# An antibody Fv at the loops and strands of FliW

One arginine, set in a loop of the target, met both chains of the starting antibody, pairing with heavy-chain glutamates and resting against a light-chain tryptophan. The target was the flagellar assembly factor FliW from Carboxydothermus hydrogenoformans. All structures and binding outcomes here were computed, not measured.

Target sequence: MFILRLFSPAFGEIEADESQIFSFPEGLPGFSHLKKFLLIRHRDNSPFFFLIAIDEPEIYFILIEPSRLLADYHVELSCEQQGLLHLSEETPVLSLNIVRIPPEAKEMIINLKAPVVFNLQEKIARQIILDADYPVRYPIPLSKVKEKADAGTK

Starting Fv: VH: QVQLVQPGAEVKKPGTSVKLSCKASGGTFSDYAMHWVRQAPGQGLEWIGEIIPLYGTANYAQKFQGRATLTVDKSTSTAYMELSSLRSEDTAVYYCAREDIYYSGTYGMDVWGQGTLLTVSS VL: DIVMTQSPDSLAMSLGERVTLNCKASQSVNDWLSWYQQKPGQSPKLLIYDASKRATGVPDRFSGSGSATDFTLTISSVQAEDVADYHCQQYYSIPWTFGQGTKLEIK

The predicted pose of the binder on its target:
């Protein structure tokens, strides 16, 4: 287990366990050259995560775990998509969605069409475009996030 | 530096169709949303629709639903807008504009083409 | 459709004066509002997004403020090159709509 050190303008100096590093074989849209990202939970009971590019740490994404907020949201992967992520029935998986939080806004915007899916065993991840007709720009109140986070703290 | 290149002018007769082009240079095309906006002479700006090539989706203003079709040729980095059943009221400058919807930066239409003047007259 | 109404329709200012342009939405658009500058004979150029954030390369004299339905673009000290039409635009709901524009001229 190696400790990784990097500097991010948004986060300062970060020390991270190498187990928090994921390989993105095709990068992300607009950043196909960025192949390795650090995944950090915002804090223990937060639904928010940060995904930070290791080679360009000024580039990062805010992610949310939608299962805690949206009961009817289902990530269904095709056989091809499962193969690209090296998934079997026993593989632990994490699915997160990219969000945008404008300044002073009381809502955030979730990309429900294209979750980021993580193979937690092999440490690979990809953004997956779902076949289901989910919106790319889904507004949700930030107050709803606080209610779910508080409920999860019980 | 990304640029959007459009032809300068098109002239069409009422009842016909036009297919306007918008070629991206100096960058990739599939990583952005492409918007189409028109401006009639002496008038304000009017949003026609958007296409998001990566998601394979297009959205249209209700006014243009059924008349406008947005497409992309990824191999040539060219977006197209086809407008059918042309009327004299469709005379306008038609702009393409890109938006980075994936992030880490500016939101909104941050790069615009120079516009194509479409004239619809008999 | 969300109607965006700008005021004034036009104004003429002396160099160095402070300019305030207003934009009102017919319903709340949160902070999902942009301002565009359109110089004579040119395509629009993004100035402000998310109500208050300056786009890359936009001079510090341009600032945006407001939320929900009432928005303001301020030019702290107007320059000759600021002669243009200014448009606000909401991206809260489809169809995205623009205000009718405000024409800024120098006396």
């Amino acid at each position: 287990m190696f400790i990784l050190r990097l500097f991010s303008p948004a986060f300062g100096e970060i020390e991270a366990d190498e187990s928090q590093i994921f390989s993105f074989p095709e990068g992300l849209p607009g950043f196909s050259h960025l192949k390795k990202f650090l995944l950090i939970r915002h804090r223990d009971n937060s639904p928010f995560f940060f995904l930070i590019a290791i080679d360009e740490p000024e580039i990062y994404f805010i992610l949310i775990e939608p299962s805690r907020l949206l009961a009817d949201y289902h990530v269904e992967l095709s056989c091809e998509q499962q193969g690209l992520l090296h998934l079997s029935e026993e593989t632990p998986v994490l699915s997160l969605n990219i969000v945008r939080i404008p300044p002073e806004a009381k809502e955030m915007i979730i990309n429900l069409k294209a979750p980021v899916v993580f193979n937690l065993q092999e440490k690979i991840a990809r953004q997956i475009i779902l076949d289901a007709d989910y919106p790319v720009r889904y507004p949700i109140p930030l107050s709803k996030v606080k209610e779910k986070a508080d409920a999860g703290t019980k | 530096q990304v640029q959007l290149v459009q032809p300068g002018a098109e002239v069409k007769k009422p009842g016909t169709s036009v297919k306007l082009s918008c070629k991206a240079s100096g960058g990739t095309f599939s990583d952005y949303a492409m918007h189409w906006v028109r401006q009639a002479p002496g008038q304000g700006l009017e949003w026609i629709g958007e296409i998001i090539p990566l998601y394979g989706t297009a959205n249209y203003a209700q006014k243009f639903q059924g008349r406008a079709t947005l497409t992309v040729d990824k191999s040539t980095s060219t977006a197209y807008m086809e407008l059918s059943s042309l009327r004299s009221e469709d005379t306008a400058v038609y702009y393409c504009a890109r938006e980075d919807i994936y992030y880490s930066g500016t939101y909104g239409m941050d790069v615009w083409g120079q516009g194509t003047l479409l004239t619809v007259s008999s | 459709d969300i109607v965006m109404t700008q005021s004034p329709d036009s104004l003429a200012m002396s160099l160095g004066e402070r300019v305030t342009l207003n934009c009102k939405a017919s319903q709340s658009v949160n902070d999902w509002l942009s301002w565009y500058q359109q110089k004579p004979g040119q395509s629009p150029k993004l100035l402000i997004y998310d109500a208050s954030k300056r786009a890359t390369g936009v001079p510090d004299r341009f600032s945006g403020s407001g939320s929900a339905t009432d928005f303001t673009l301020t030019i702290s000290s107007v320059q000759a090159e600021d002669v243009a039409d200014y448009h606000c635009q909401q991206y809260y709901s489809i169809p995205w709509t623009f205000g009718q524009g405000t024409k800024l001229e120098i006396k």

HC and LC mark the binder's heavy and light chains, and residues without a chain label belong to FliW. Numbering runs sequentially along each chain and follows no antibody scheme.

The arginine was R137, and its partners were HC E50, HC E99 and LC W96. The heavy chain also covered P29, G30 and a patch around N111 and V136, while the light chain lay along the stretch from R100 to I109. Each round was compared with the baseline, the best design up to that point.

## The K106 loop and the patch under CDR-H2

Carrying HC L54I/LC N30D, the binder in round 1 was predicted to bind better than the start. In CDR-H2, the isoleucine kept the leucine's contact with P29 but gave up I129. In CDR-L1, the asparagine had hydrogen-bonded to E107, whereas the aspartate settled against A105 and K106 and bonded to the backbone of K106 and E107. A carboxylate is a good acceptor for a loop's exposed amides, which may explain the gain, although neither swap was tested alone. Both entered the baseline.

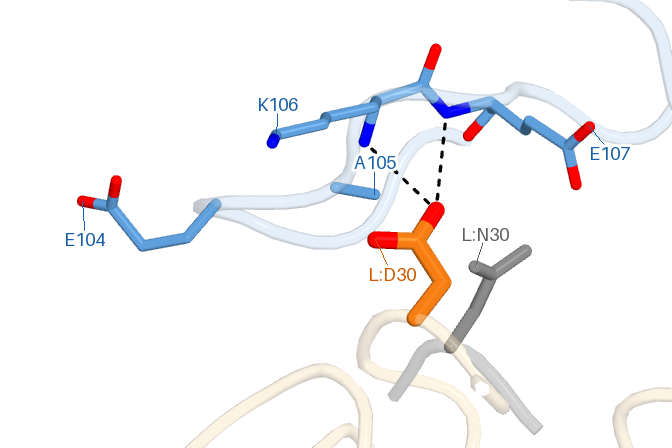
LC N30D beside target residues E104 to E107, with the old side chain in gray, the new one in orange and the target's residues in blue. Here and below, any dashes link polar atoms that lie close in one sampled model; some don't hold up in repeat predictions, and the text doesn't count them.

Incorporating HC Y55W/HC Y102T in round 2 sharply reduced predicted affinity. HC Y55 had hydrogen-bonded to N111 and nestled among N111, K113, A114, I129 and V136, while HC Y102 had leaned on P29. The variant could not be placed reliably, so its contacts were unknown. An indole may have been too bulky for the tyrosine's niche, or threonine too short for P29. The pair was dropped.

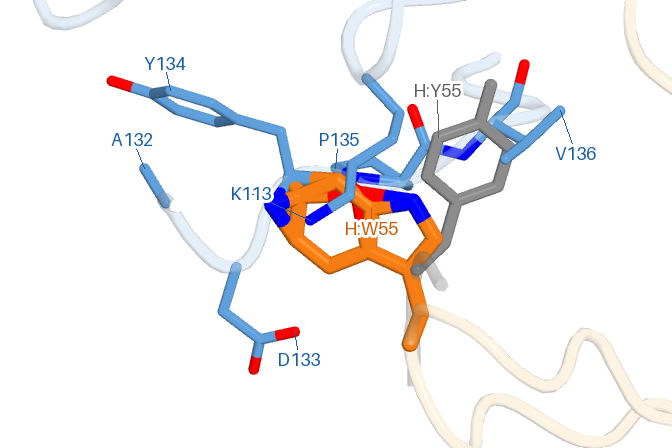
HC Y55W, with the old binder superposed on the new pose and target residues K113 and A132 to V136 drawn.

## R137 and the P102 loop

According to the prediction, the HC E50A/LC D31H variant of round 3 bound worse than the baseline, and it was set aside. Alanine removed the salt bridge from HC E50 to R137, and the one from HC E99 disappeared too. The histidine kept the aspartate's contact with A105 and added P102, E104 and a hydrogen bond to the P103 backbone. HC Y103 also gained contacts, but leaving R137 without its counter-charges probably outweighed these additions.

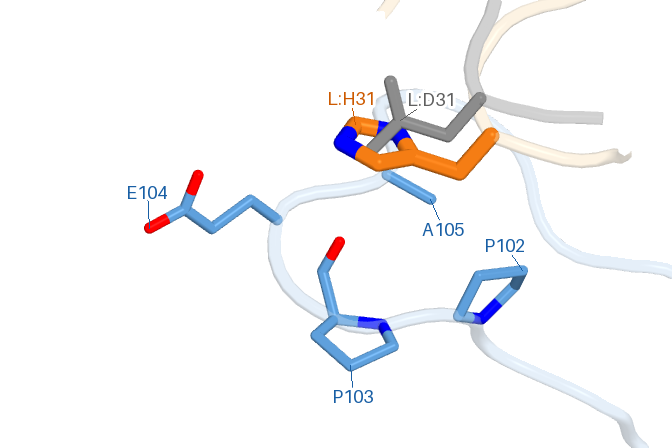
LC D31H with target residues P102, P103, E104 and A105.

For LC D31R/LC I94Y in round 4, the predicted outcome was a gain of affinity. Where the aspartate had touched only A105, the arginine also lay along P102 and E104 and bonded to the P103 backbone, putting a positive charge near an acidic residue. In CDR-L3, the isoleucine had lacked a stable partner, whereas the longer tyrosine hydrogen-bonded to R137. Either swap could have supplied the benefit, and both were kept. Histidine had made the same loop contacts as arginine, which cast further suspicion on HC E50A in the previous round.

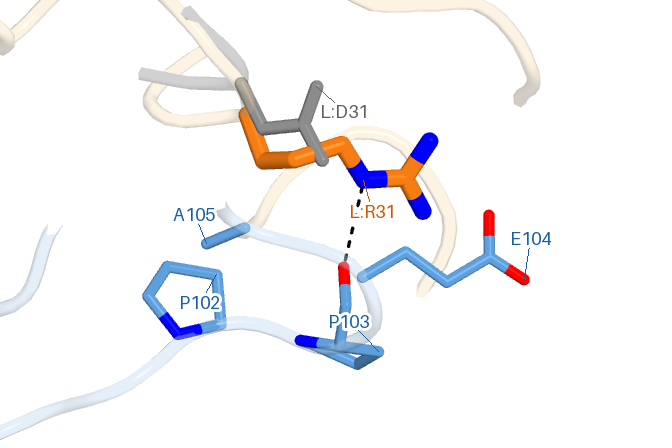
LC D31R with the target loop from P102 to A105.

With HC I54M/LC W32H, the round 5 binder was impaired in modelled binding, so the baseline stood. Methionine held P29 and regained I129. The tryptophan had spread over R100, P102, M108 and I109; histidine covered only P102 and I109, though it hydrogen-bonded to R100. Elsewhere, HC Y55 lost its bond to N111 and its contact with A114. The cost may have come from the smaller ring, the disturbance in CDR-H2, or both.

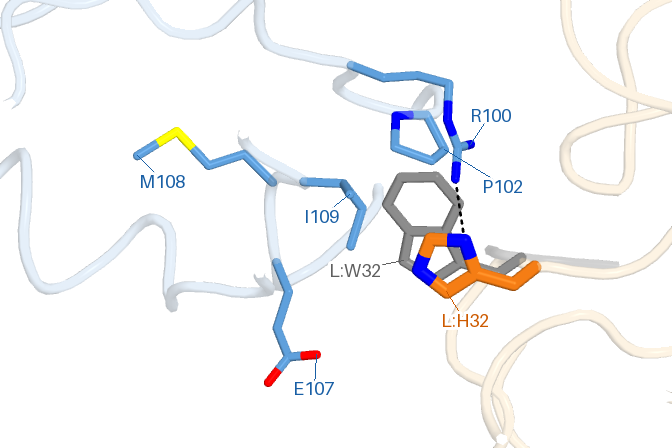
LC W32H with target residues R100, P102, E107, M108 and I109.

## The N111 patch and the salt bridges

Introducing HC Y55H/LC Y94I in round 6 cut computed affinity severely, and neither swap was retained. The tyrosines had been hydrogen-bonded to N111 and R137, respectively, and no trustworthy pose emerged without them. Earlier designs had docked with LC I94, so HC Y55H was the likelier cause. Together with round 2, this suggested that the patch suited tyrosine's particular length and hydroxyl, which neither a larger nor a smaller ring reproduces.

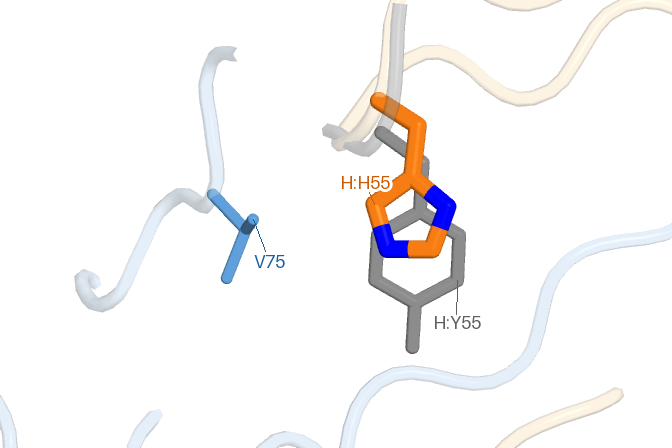
HC Y55H, with the old binder overlaid on the new pose and target residue V75 drawn.

In round 7, the prediction had HC E50M binding far worse than the baseline. The glutamate's salt bridge to R137 was no longer possible, and the model found no convincing placement for the Fv. Methionine has similar reach but no charge, so this lone swap argued that the carboxylate mattered, in agreement with the alanine variant. HC E50 stayed.

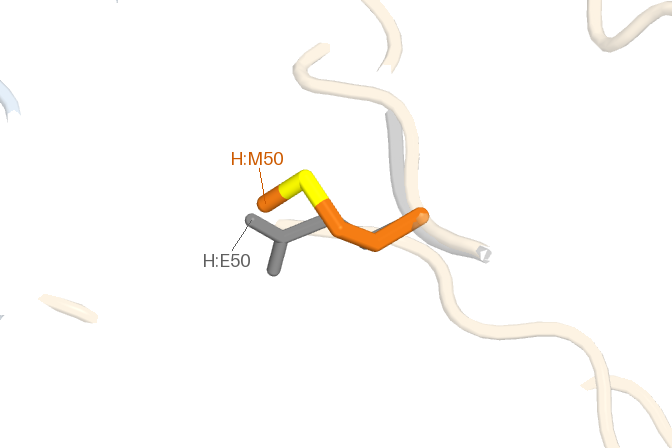
HC E50M, with the old binder superposed on the new pose.

Round 8 tested LC D50R/LC Y94I, and the predicted result was a large loss of affinity. LC D50 in CDR-L2 had formed a salt bridge with R100; the arginine retained only the contact with P102 and brought a like charge toward R100. The isoleucine touched R137 but could not replace the tyrosine's hydrogen bond. R100 picked up HC E99 and the backbone of HC I101 while parting from HC Y107, a rearrangement that apparently did not compensate. Charge reversal was a plausible main cause, though it was not isolated. Both swaps were discarded.

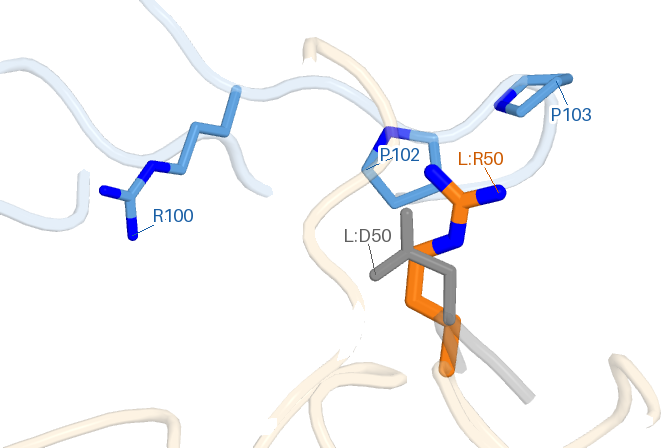
LC D50R with target residues R100, P102 and P103.

## Aromatic side chains around V136 and E107

Carrying HC I101Y/LC W32Y, the round 9 binder improved on the baseline in predicted binding. The CDR-H3 isoleucine had only grazed R137, whereas tyrosine lay against V136 and R137 and hydrogen-bonded to N111. The light-chain tyrosine gave up the tryptophan's contacts with R100 and M108, kept P102 and I109, and bonded to the E107 backbone. Each new ring thus combined packing with a polar anchor, a likely advantage on this mixed surface, though their contributions could not be separated. Both were carried forward.

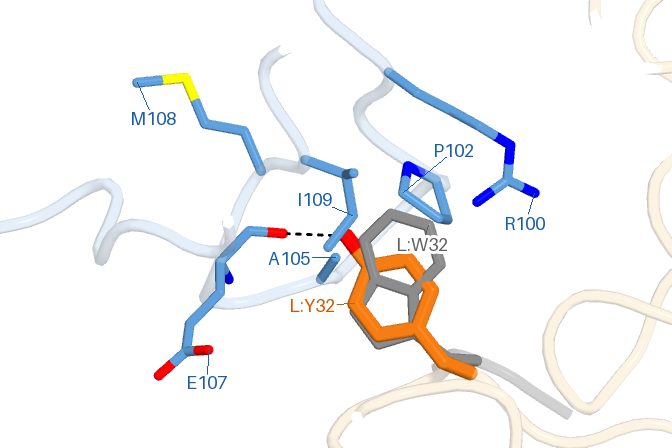
LC W32Y with target residues R100, P102, A105 and E107 to I109.

Incorporating LC Y92H in round 10 left expected affinity about the same. Histidine preserved the tyrosine's hydrogen bond to E107 but not its packing there. Meanwhile, HC Y102 reached Q127 and HC Y103 engaged Y60, which may have offset a small local loss. The baseline kept its tyrosine.

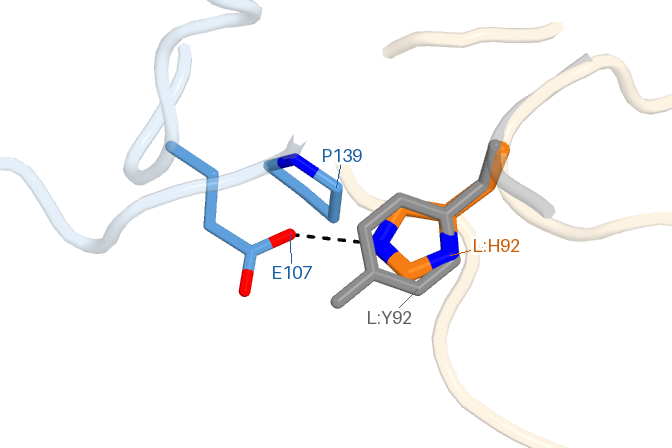
LC Y92H with target residues E107 and P139.

As modelled in round 11, the LC Y92K variant bound worse than the baseline and was not adopted. Lysine replaced the tyrosine's hydrogen bond and packing at E107 with a salt bridge. Such a pair must pay for shedding water and ordering a flexible side chain, so a hydrogen-bonding ring, whether tyrosine or histidine, may have been the cheaper way to engage this glutamate.

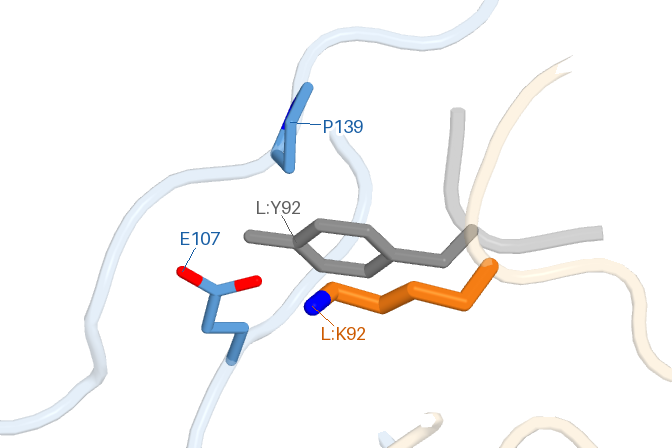
LC Y92K shown alongside E107 and P139 of the target.

## The CDR-H1 and CDR-L1 contacts

For HC D31L in round 12, the computed outcome was a loss of affinity. Leucine sat against P29 and G30 as the aspartate had, but the hydrogen bond to the G30 backbone was gone. New contacts from HC T57 to K113 and from HC Y107 to R100 apparently did not make up for that polar anchor, and the aspartate remained.

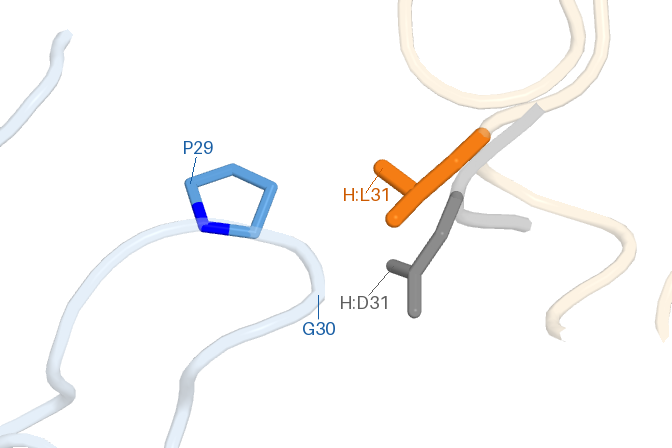
HC D31L with target residues P29 and G30.

Bearing LC D30Q, the round 13 binder was greatly impaired in predicted binding. The aspartate had fitted against A105 and K106 while holding the backbone of K106 and E107; with glutamine, the pose was too uncertain to read. Since neutral asparagine had supported a pose at the start, the extra length was probably a problem beyond the lost charge. The baseline was unchanged.

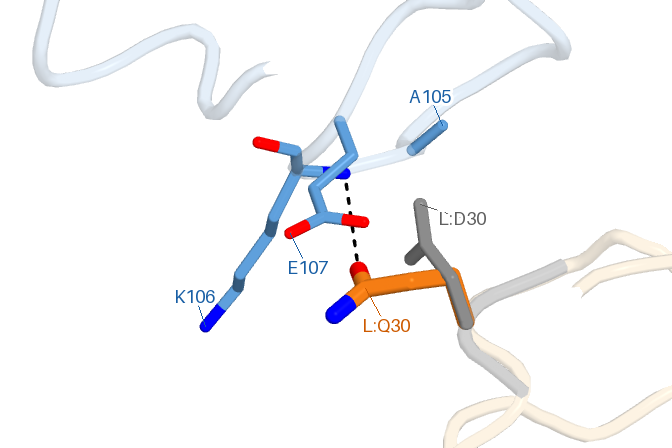
LC D30Q with target residues A105, K106 and E107.

Introducing HC A33Q in round 14 lowered predicted affinity steeply, and the swap was rejected. The alanine had only brushed R137, and the variant gave no dependable pose, so contacts alone did not explain the loss. A glutamine may have crowded the space that R137 occupied.

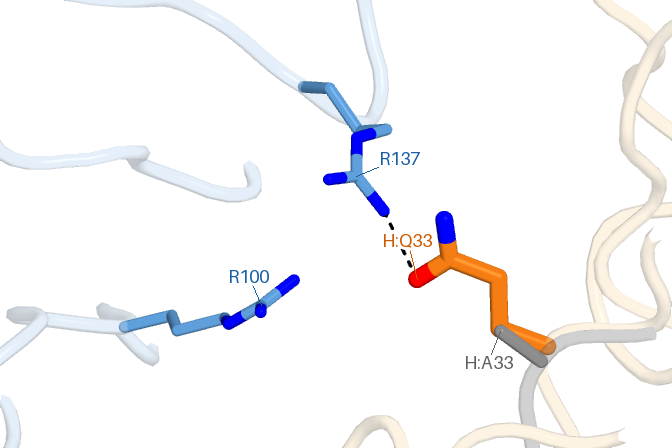
HC A33Q, with the old binder overlaid on the new pose and target residues R100 and R137 drawn.

## The whole interface

The best design was the one from round 9, which differed from the start by HC L54I/I101Y and LC N30D/D31R/W32Y/I94Y. It was predicted to bind far better than the starting Fv, with moderate confidence in the modelled interface.

Final Fv: VH: QVQLVQPGAEVKKPGTSVKLSCKASGGTFSDYAMHWVRQAPGQGLEWIGEIIPIYGTANYAQKFQGRATLTVDKSTSTAYMELSSLRSEDTAVYYCAREDYYYSGTYGMDVWGQGTLLTVSS VL: DIVMTQSPDSLAMSLGERVTLNCKASQSVDRYLSWYQQKPGQSPKLLIYDASKRATGVPDRFSGSGSATDFTLTISSVQAEDVADYHCQQYYSYPWTFGQGTKLEIK

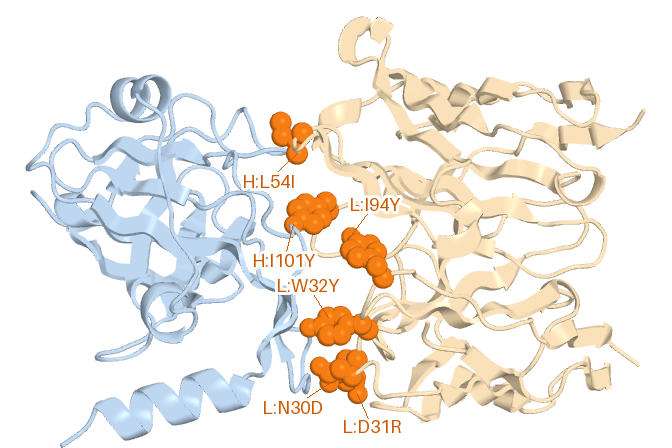
The whole final complex, with FliW in pale blue, the binder in pale orange and the side chains that differ from the start as orange spheres.

The predictions favored acidic partners for the target's arginines: HC E50 and HC E99 for R137, and LC D50 for R100. Around R137 they favored a small residue at HC 33, with LC W96 providing packing. The better designs placed hydrogen-bonding tyrosines at HC 55 and HC 101 by N111 and V136, at LC 94 by R137, and at LC 32 by E107, although that evidence came from paired swaps. At LC 92, either tyrosine or histidine served.

Along the target's loops, the predictions favored side chains that bonded to backbone: short aspartates at HC 31 for G30 and at LC 30 for K106 and E107, and arginine at LC 31 for P103. They disfavored designs that removed or reversed the acids facing the arginines, put other rings at HC 55, lengthened HC 33 or LC 30 to glutamine, made HC 31 hydrophobic, or traded the ring at LC 92 for lysine.